# Designing a minibinder against a bacterial DapH/DapD/GlmU-related protein

The target was a bacterial DapH/DapD/GlmU-related protein, or possibly one domain of it.

Target sequence: FIQQSPPVYIDFGRQVQVGKNVFINHNCTMMSAGGIVIEDDVQIGPQVTLTTTNHDFDDRFTLLCKPIHIKRNVWIGARALILPGVTVGENAVIAGGAVVTKDVEPNVVVGGSPARVLKRLD

Starting minibinder: QEQYVNVYYFSKKGTLRFKFPLEDGDFSAEDVEIYDENDKELSEEEKEELRVIIKDLDSVVRSFIKELQ

Backbone model:
Amino acid sequence: FIQQSPPVYIDFGRQVQVGKNVFINHNCTMMSAGGIVIEDDVQIGPQVTLTTTNHDFDDRFTLLCKPIHIKRNVWIGARALILPGVTVGENAVIAGGAVVTKDVEPNVVVGGSPARVLKRLD
Amino acid sequence: QEQYVNVYYFSKKGTLRFKFPLEDGDFSAEDVEIYDENDKELSEEEKEELRVIIKDLDSVVRSFIKELQ
Repeated sequence: FIQQSPPVYIDFGRQVQVGKNVFINHNCTMMSAGGIVIEDDVQIGPQVTLTTTNHDFDDRFTLLCKPIHIKRNVWIGARALILPGVTVGENAVIAGGAVVTKDVEPNVVVGGSPARVLKRLD
Repeated sequence: QEQYVNVYYFSKKGTLRFKFPLEDGDFSAEDVEIYDENDKELSEEEKEELRVIIKDLDSVVRSFIKELQ
């Protein structure tokens, strides 16, 4: 099942798949046109943004849609931003306020803008 | 001349290019042209299989067009 603390804003929610035992806190935004998969046991803090859409830097009439995949048992801290095309590996922790621009390895803590590995959990 | 918005949709199965032709700054989702990685246009039957994605992209493109005005 899915527990969420309203409000949660999902643009075009048809492209969101959510596993079991997922918690999504207040004021999260999911720009999901490119597809979002959230696996089991994920916890998402308040004011987190997952965006699968971006503009092409070189052509403002071109949009890019790239999927986001949050693997199982990931914890995403408050106000983190996950950019299009990112996969967050199993058991990873995204520190609050992080801007995640690239895939995150399993079993690490990342933070900052852009996010960097802060600690390995394994 | 012709105006359009391209949406590149990236997936594990490959990249599709959705071309939304504009007329007077607007478009119809029925008029979307979809091309595979070889620039081969998808058939109407293949487009029907993508109708959920097309509907979502329609809304994204409409929001984007408003930002340009």

All structures and outcomes here were computed, so each gain or loss is a prediction rather than a laboratory measurement.

## The binder's helix and first strand

Candidate 1, S28D/V52D/S59E, was predicted to improve binding and became the baseline. On the binder's helix, V52 had rested against target R14, whereas D52 only grazed target R14 and Q15. E59 kept the serine's contact with target F12 and added a salt bridge to target R14. D28, in a binder loop, stayed clear of the target. Acidic groups near the arginine plausibly helped, although no single substitution can take the credit.

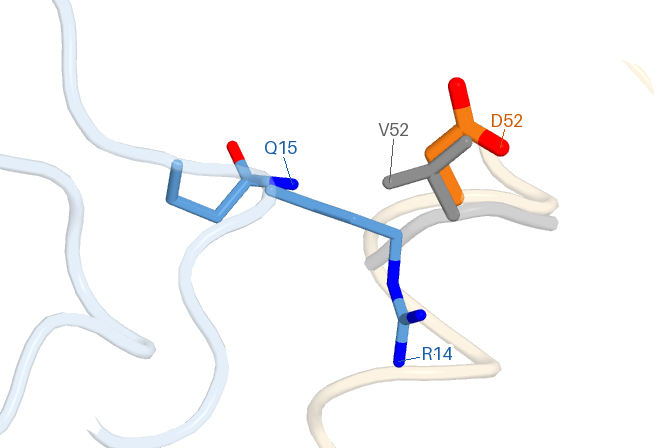
V52D beside target R14 and Q15, with the old side chain in gray, the new one in orange and target residues in blue. Throughout, dashed lines are the polar contacts of just the one model drawn; the text goes by what most predictions agree on, which may be fewer bonds.

Candidate 2, Y4K/I53V, was predicted to be tolerated, with no real change, and was not kept. Binder position 4, on the first strand, only brushed target F61 with either side chain, and helix position 53 was similarly marginal against target Q15. Neither seemed to contribute much to the interface.

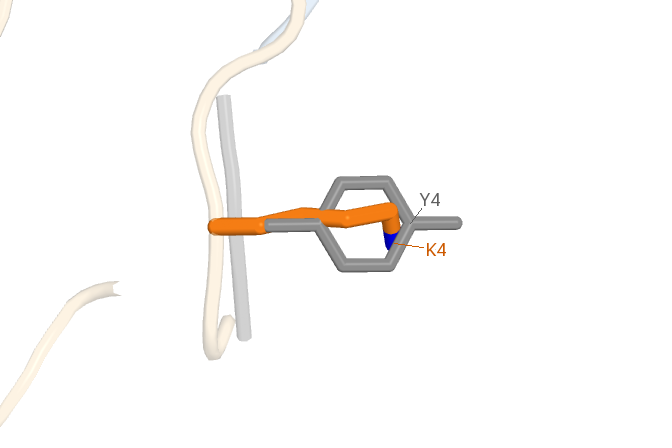
Y4K, with no target residue close enough to be drawn.

Y8K/K55E, candidate 3, gave a predicted gain and became the new baseline. Binder K8 preserved the tyrosine's packing against target T62 and L64 and its backbone hydrogen bonds to target L63 and C65, so this strand pairing did not require an aromatic ring. On the helix, K55 had lain against the like-charged target R14, while E55 made no lasting contact. Relief of that repulsion is a reasonable explanation, but the substitutions were not separated.

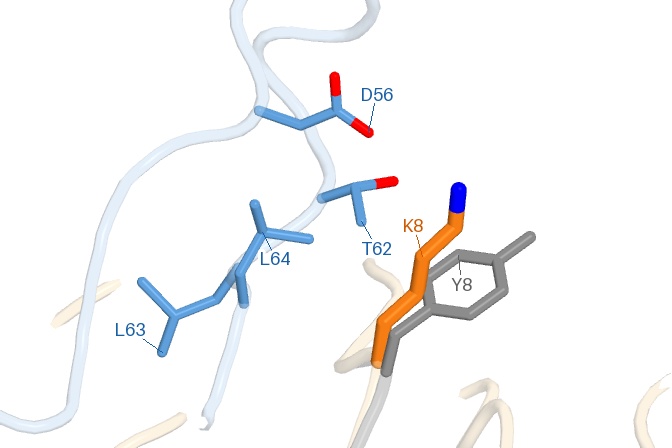
Y8K with target D56, T62, L63 and L64.

Candidate 4, D56E/V60T, came out neutral in the prediction and was set aside. The longer E56 on the binder's helix retained a hydrogen bond to target Q15 and reached target R14, packing against it and forming a salt bridge. Binder T60, shaped much like valine, still sat against target F12 and A33. The added salt bridge brought this pair no net benefit.

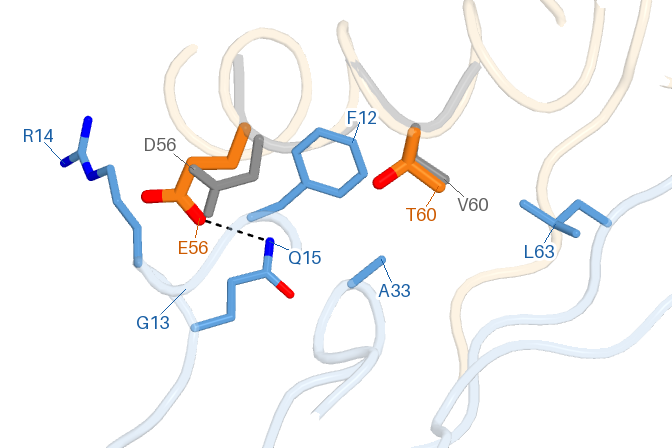
D56E/V60T near target F12, R14, Q15 and A33.

## Around target F61

Candidate 5 carried L68Y alone and was predicted to impair binding, so the baseline stood. Near the end of the binder's helix, L68 had packed against target R60 and F61. The tyrosine lost target F61 and only skimmed R60, suggesting that its larger, rigid ring suited this spot less well than a branched aliphatic chain.

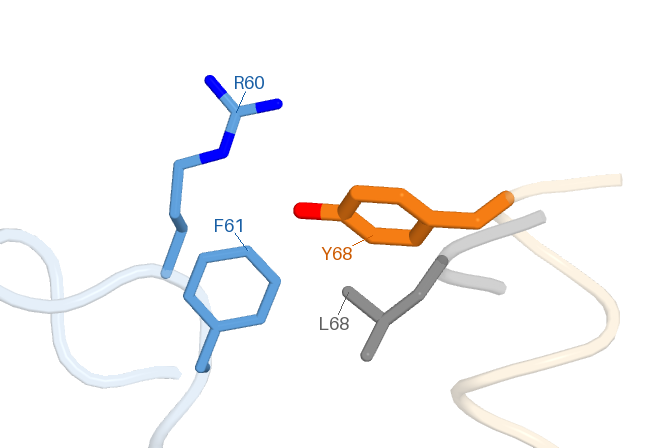
L68Y beside target R60 and F61.

For candidate 6, N6G/F64M, the result was a large predicted loss, and it was discarded. Binder G6 kept the strand's backbone hydrogen bonds to target F61 and L63 but had no side chain to lay against target T62. On the helix, F64 had nestled among target H55, F61, T62 and L63, and methionine no longer reached T62. Both greater strand flexibility and poorer filling of this patch could have contributed.

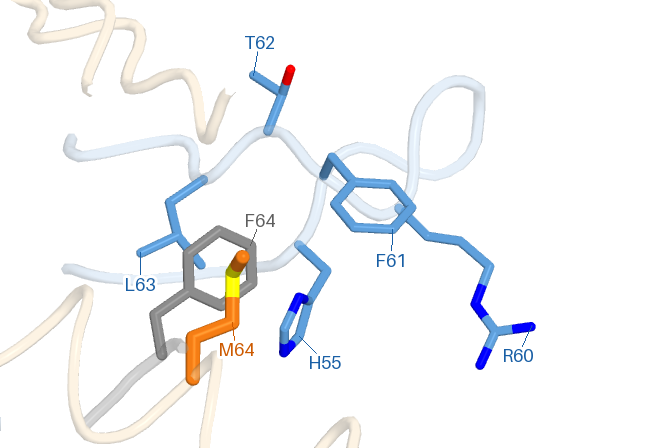
F64M among target H55, R60, F61, T62 and L63.

Candidate 7, F64Y/E67D, was predicted to be damaging and was dropped. Binder Y64 made a hydrogen bond to the backbone of target R60 and packed against that residue, but gave up target F61 and T62. The shorter binder D67 lost the glutamate's hydrogen bond to target H55. The new hydroxyl may have drawn the ring away from a better seat, though the two effects cannot be untangled.

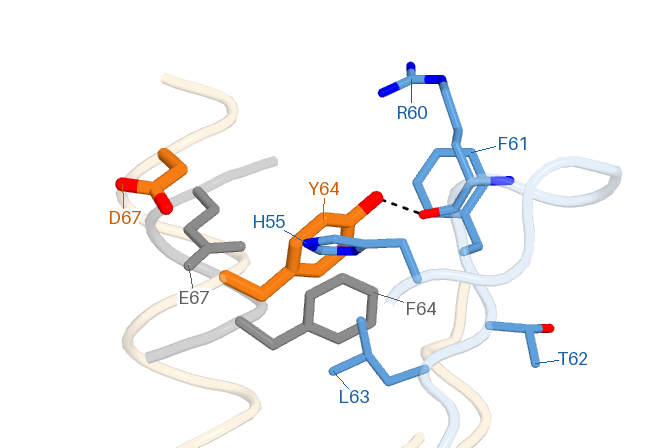
F64Y/E67D with target H55, R60, F61, T62 and L63.

L68A, candidate 8, brought a predicted loss and was not adopted. Alanine was too short to maintain the binder leucine's contacts with target R60 and F61. Since both a smaller and a larger side chain fared worse as single substitutions, the size and shape of leucine appeared to matter here.

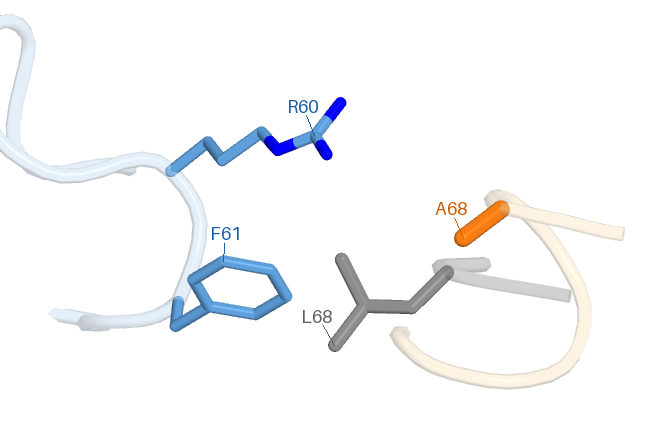
L68A beside target R60 and F61.

Candidate 9, Y9S/F64M, was predicted to impair binding severely and was rejected. Binder Y9 had packed against target C65, which serine hardly reached, and binder M64 again missed target T62. Both candidates containing F64M had now fallen far below the baseline. That cast suspicion on the methionine, although each had also trimmed a side chain from the binder's strand.

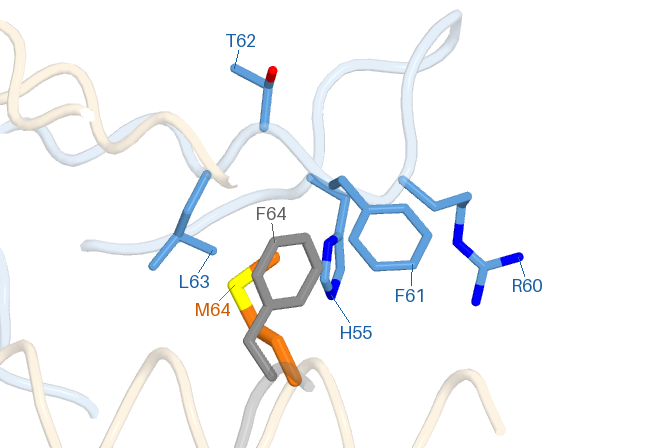
F64M with target H55, R60, F61, T62 and L63.

## Charged positions and the binder's loops

Candidate 10, K8E/E59K, produced a predicted loss, leaving the baseline in place. Binder E8 preserved the strand pairing and the packing against target T62 and L64, but put a negative charge close to target D56. Binder K59 still touched target F12, while bringing a positive charge to the helix face near target R14. With the packing at both positions intact, unfavorable electrostatics at either or both was the likeliest cause.

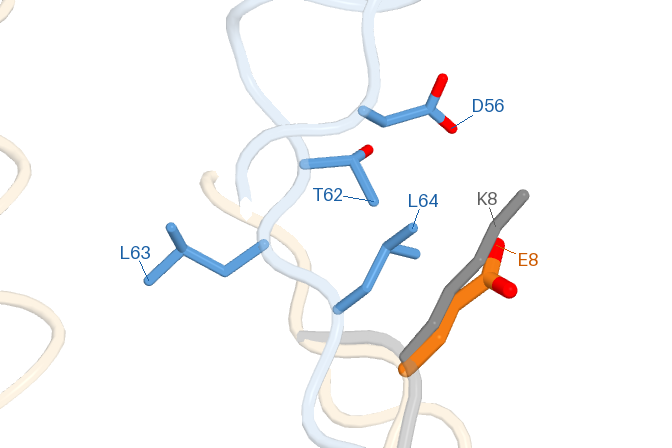
K8E with target D56, T62, L63 and L64.

Candidate 11, K12E/T15V/D58A, was predicted to be tolerated without improvement and was not carried forward. These binder positions lay in a loop, the second strand and the helix, respectively. None held a contact with the target before or after, which fit the neutral result.

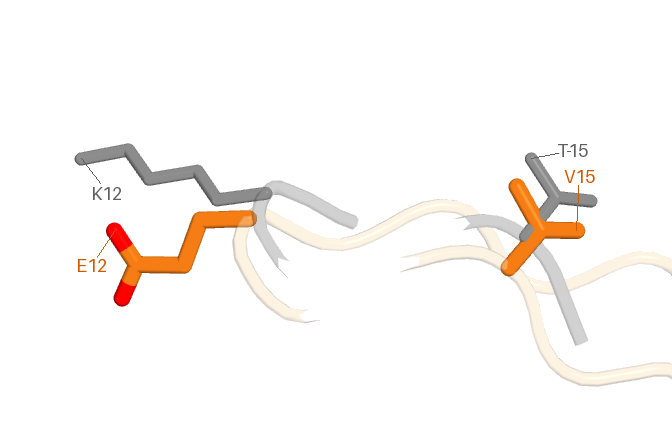
K12E/T15V, with no target residue near enough to show.

E2P, candidate 12, was predicted to be advantageous and became the baseline. This loop position near the binder's N-terminus packed against target F61 as either glutamate or proline. Proline may have offered the aromatic ring a more nonpolar surface, or stiffened the lead-in to the strand. Elsewhere, binder N6 gained a hydrogen bond to target T62, and binder L68 lost its contact with target R60.

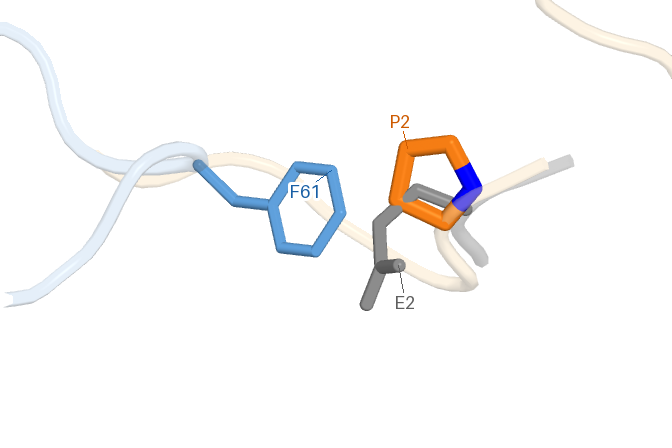
E2P beside target F61.

## The strand edge and the surrounding scaffold

Candidate 13, F10M/E55D/F64Y, was predicted to be highly damaging and was discarded. Binder M10 retained the backbone hydrogen bond to target C65 and the packing against target K66, but lost the phenylalanine's contact with target L64. Binder Y64 again traded target F61 and T62 for R60. Binder D55 formed a salt bridge with target R14, which apparently could not offset the disrupted packing at the two aromatic positions.

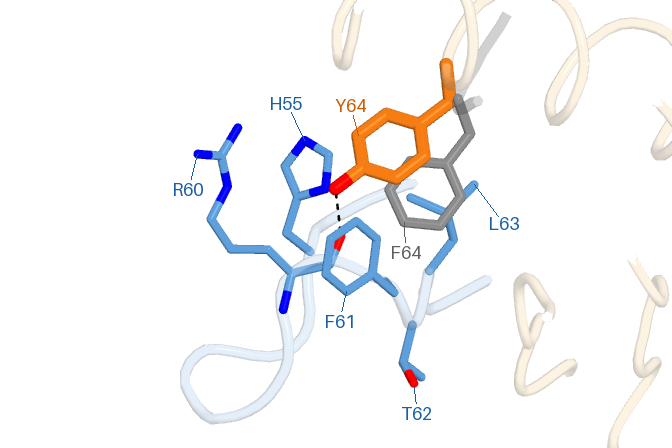
F64Y among target H55, R60, F61, T62 and L63.

Candidate 14, D24G, was predicted to impair binding and was not kept. This binder loop residue had no sustained contact with the target in either form, so direct interactions did not explain the result. Binder F64 lost its packing against target T62, and N6 its hydrogen bond to that residue, hinting at an indirect effect in this sequence.

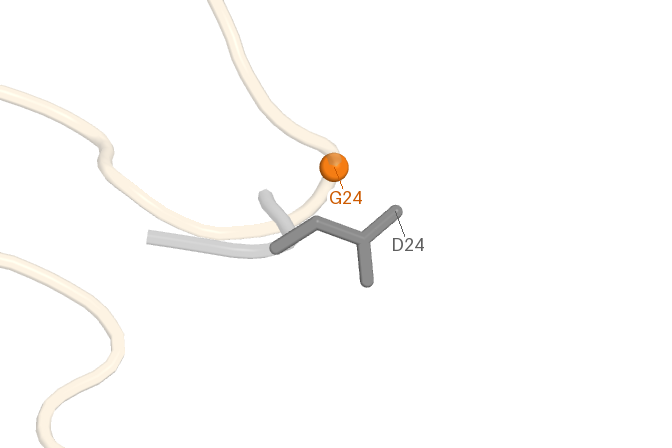
D24G, with no target residue within drawing range.

K12E on its own, candidate 15, left predicted binding essentially unchanged, and the baseline stayed. The binder's loop position remained out of contact, as in candidate 11. A salt bridge present in the baseline between binder K8 and target D56 disappeared without evident cost, so that pairing was probably not essential.

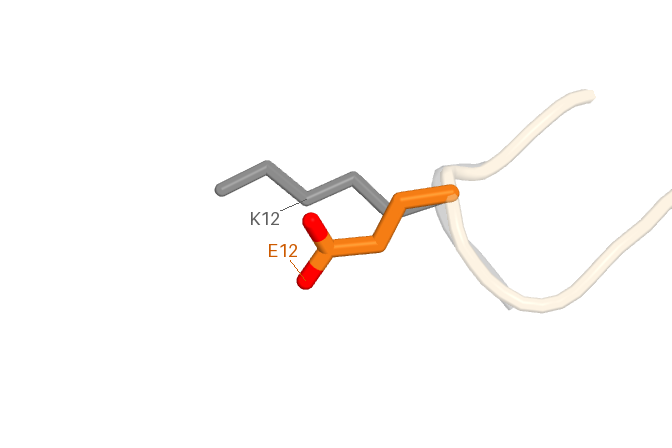
K12E, with no target residue close enough to appear.

Candidate 16, F10M/E55Y/L68Y, resulted in a large predicted loss and was dropped. Binder M10 once more lost target L64, and binder Y55 gave up the glutamate's faint contact with target R14. Binder Y68 did pack against target R60 and F61 this time, so simply touching them did not ensure a good result. F10M was a plausible contributor, but it was never tested alone, and L68Y had already been unfavorable by itself.

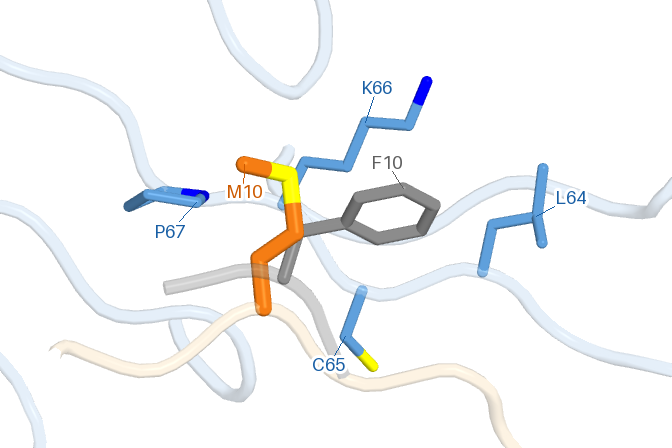
F10M with target L64, C65, K66 and P67.

Candidate 17, K66A, was predicted to be tolerated, with no gain, and was not retained. Neither side chain at this position of the binder's helix engaged the target. Binder S63 picked up a contact with target F12, to no apparent effect.

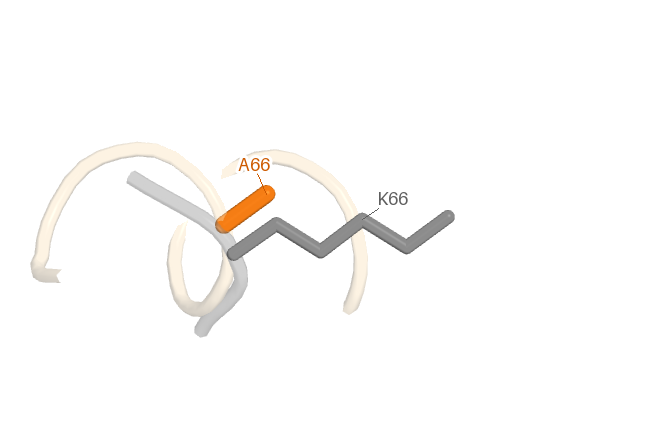
K66A, with no target residue near enough to be drawn.

Candidate 18, Y4F/F20Y/L22I/D24G, was predicted to improve binding and became the baseline. Like the tyrosine before it, binder F4 only grazed target F61. Binder Y20 on the second strand and I22 and G24 in a loop stayed away from the target. Elsewhere, binder Y9 gained packing against target G34, binder D56 against target F12, and binder D52 a backbone hydrogen bond with target R14. A subtle adjustment of the fold may have been responsible, but the contacts did not single out a cause. Because D24G alone had been unfavorable, its effect seemed either context-dependent or outweighed by the other substitutions.

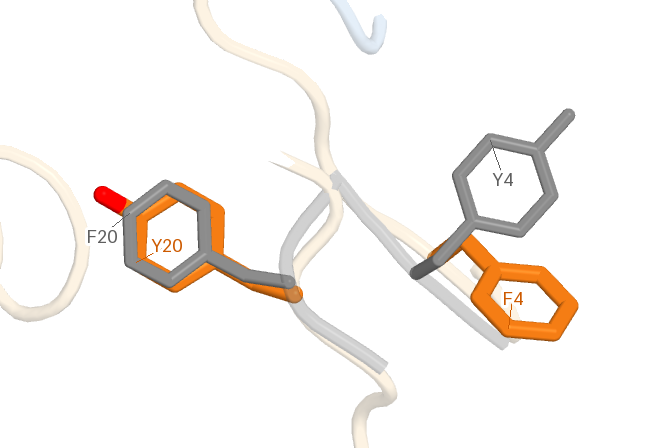
Y4F/F20Y, with no target residue close enough to be shown.

## What the predictions favor against this target

Candidate 18 was the best design overall, combining the substitutions of candidates 1, 3, 12 and 18. It was predicted to bind far better than the starting design, with a confidently modelled interface.

Final sequence: QPQFVNVKYFSKKGTLRFKYPIEGGDFDAEDVEIYDENDKELSEEEKEELRDIIEDLDEVVRSFIKELQ

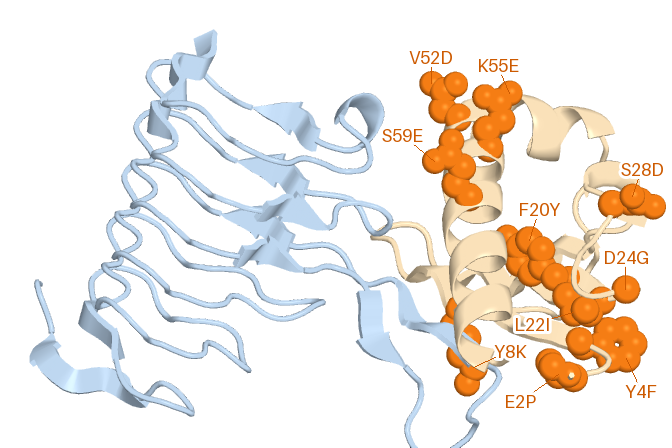
The final complex, with the target in pale blue, the binder in pale orange and side chains that differ from the start as orange spheres.

The predictions favored a binder strand paired with the target's edge, using backbone hydrogen bonds from positions 6, 8 and 10 to target F61, L63 and C65. Binder N6 covered target T62, Y9 packed against target G34 and C65, and F10 lay against target L64 and K66. At binder position 8, lysine suited the neighborhood of target D56.

They also favored close nonpolar packing around target F61, with proline at binder position 2, phenylalanine at 64 and leucine at 68. Single substitutions supported the proline and the leucine. The case for F64 came from combinations, but every candidate that replaced it fared worse.

Facing target R14 and Q15, the preferred helix was acidic. In the final model, binder D52, E55 and D56 formed salt bridges with target R14, and binder D56 hydrogen-bonded to target Q15. Binder E59 and V60 packed against target F12.

The predictions argued against alanine or tyrosine at binder position 68. With less certainty, they also disfavored methionine or tyrosine at 64, methionine at 10, very small residues at 6 and 9, and reversing the charges at 8 and 59 together. An added salt bridge did not guarantee a gain, and positions away from the interface were often neutral but not always safe to change.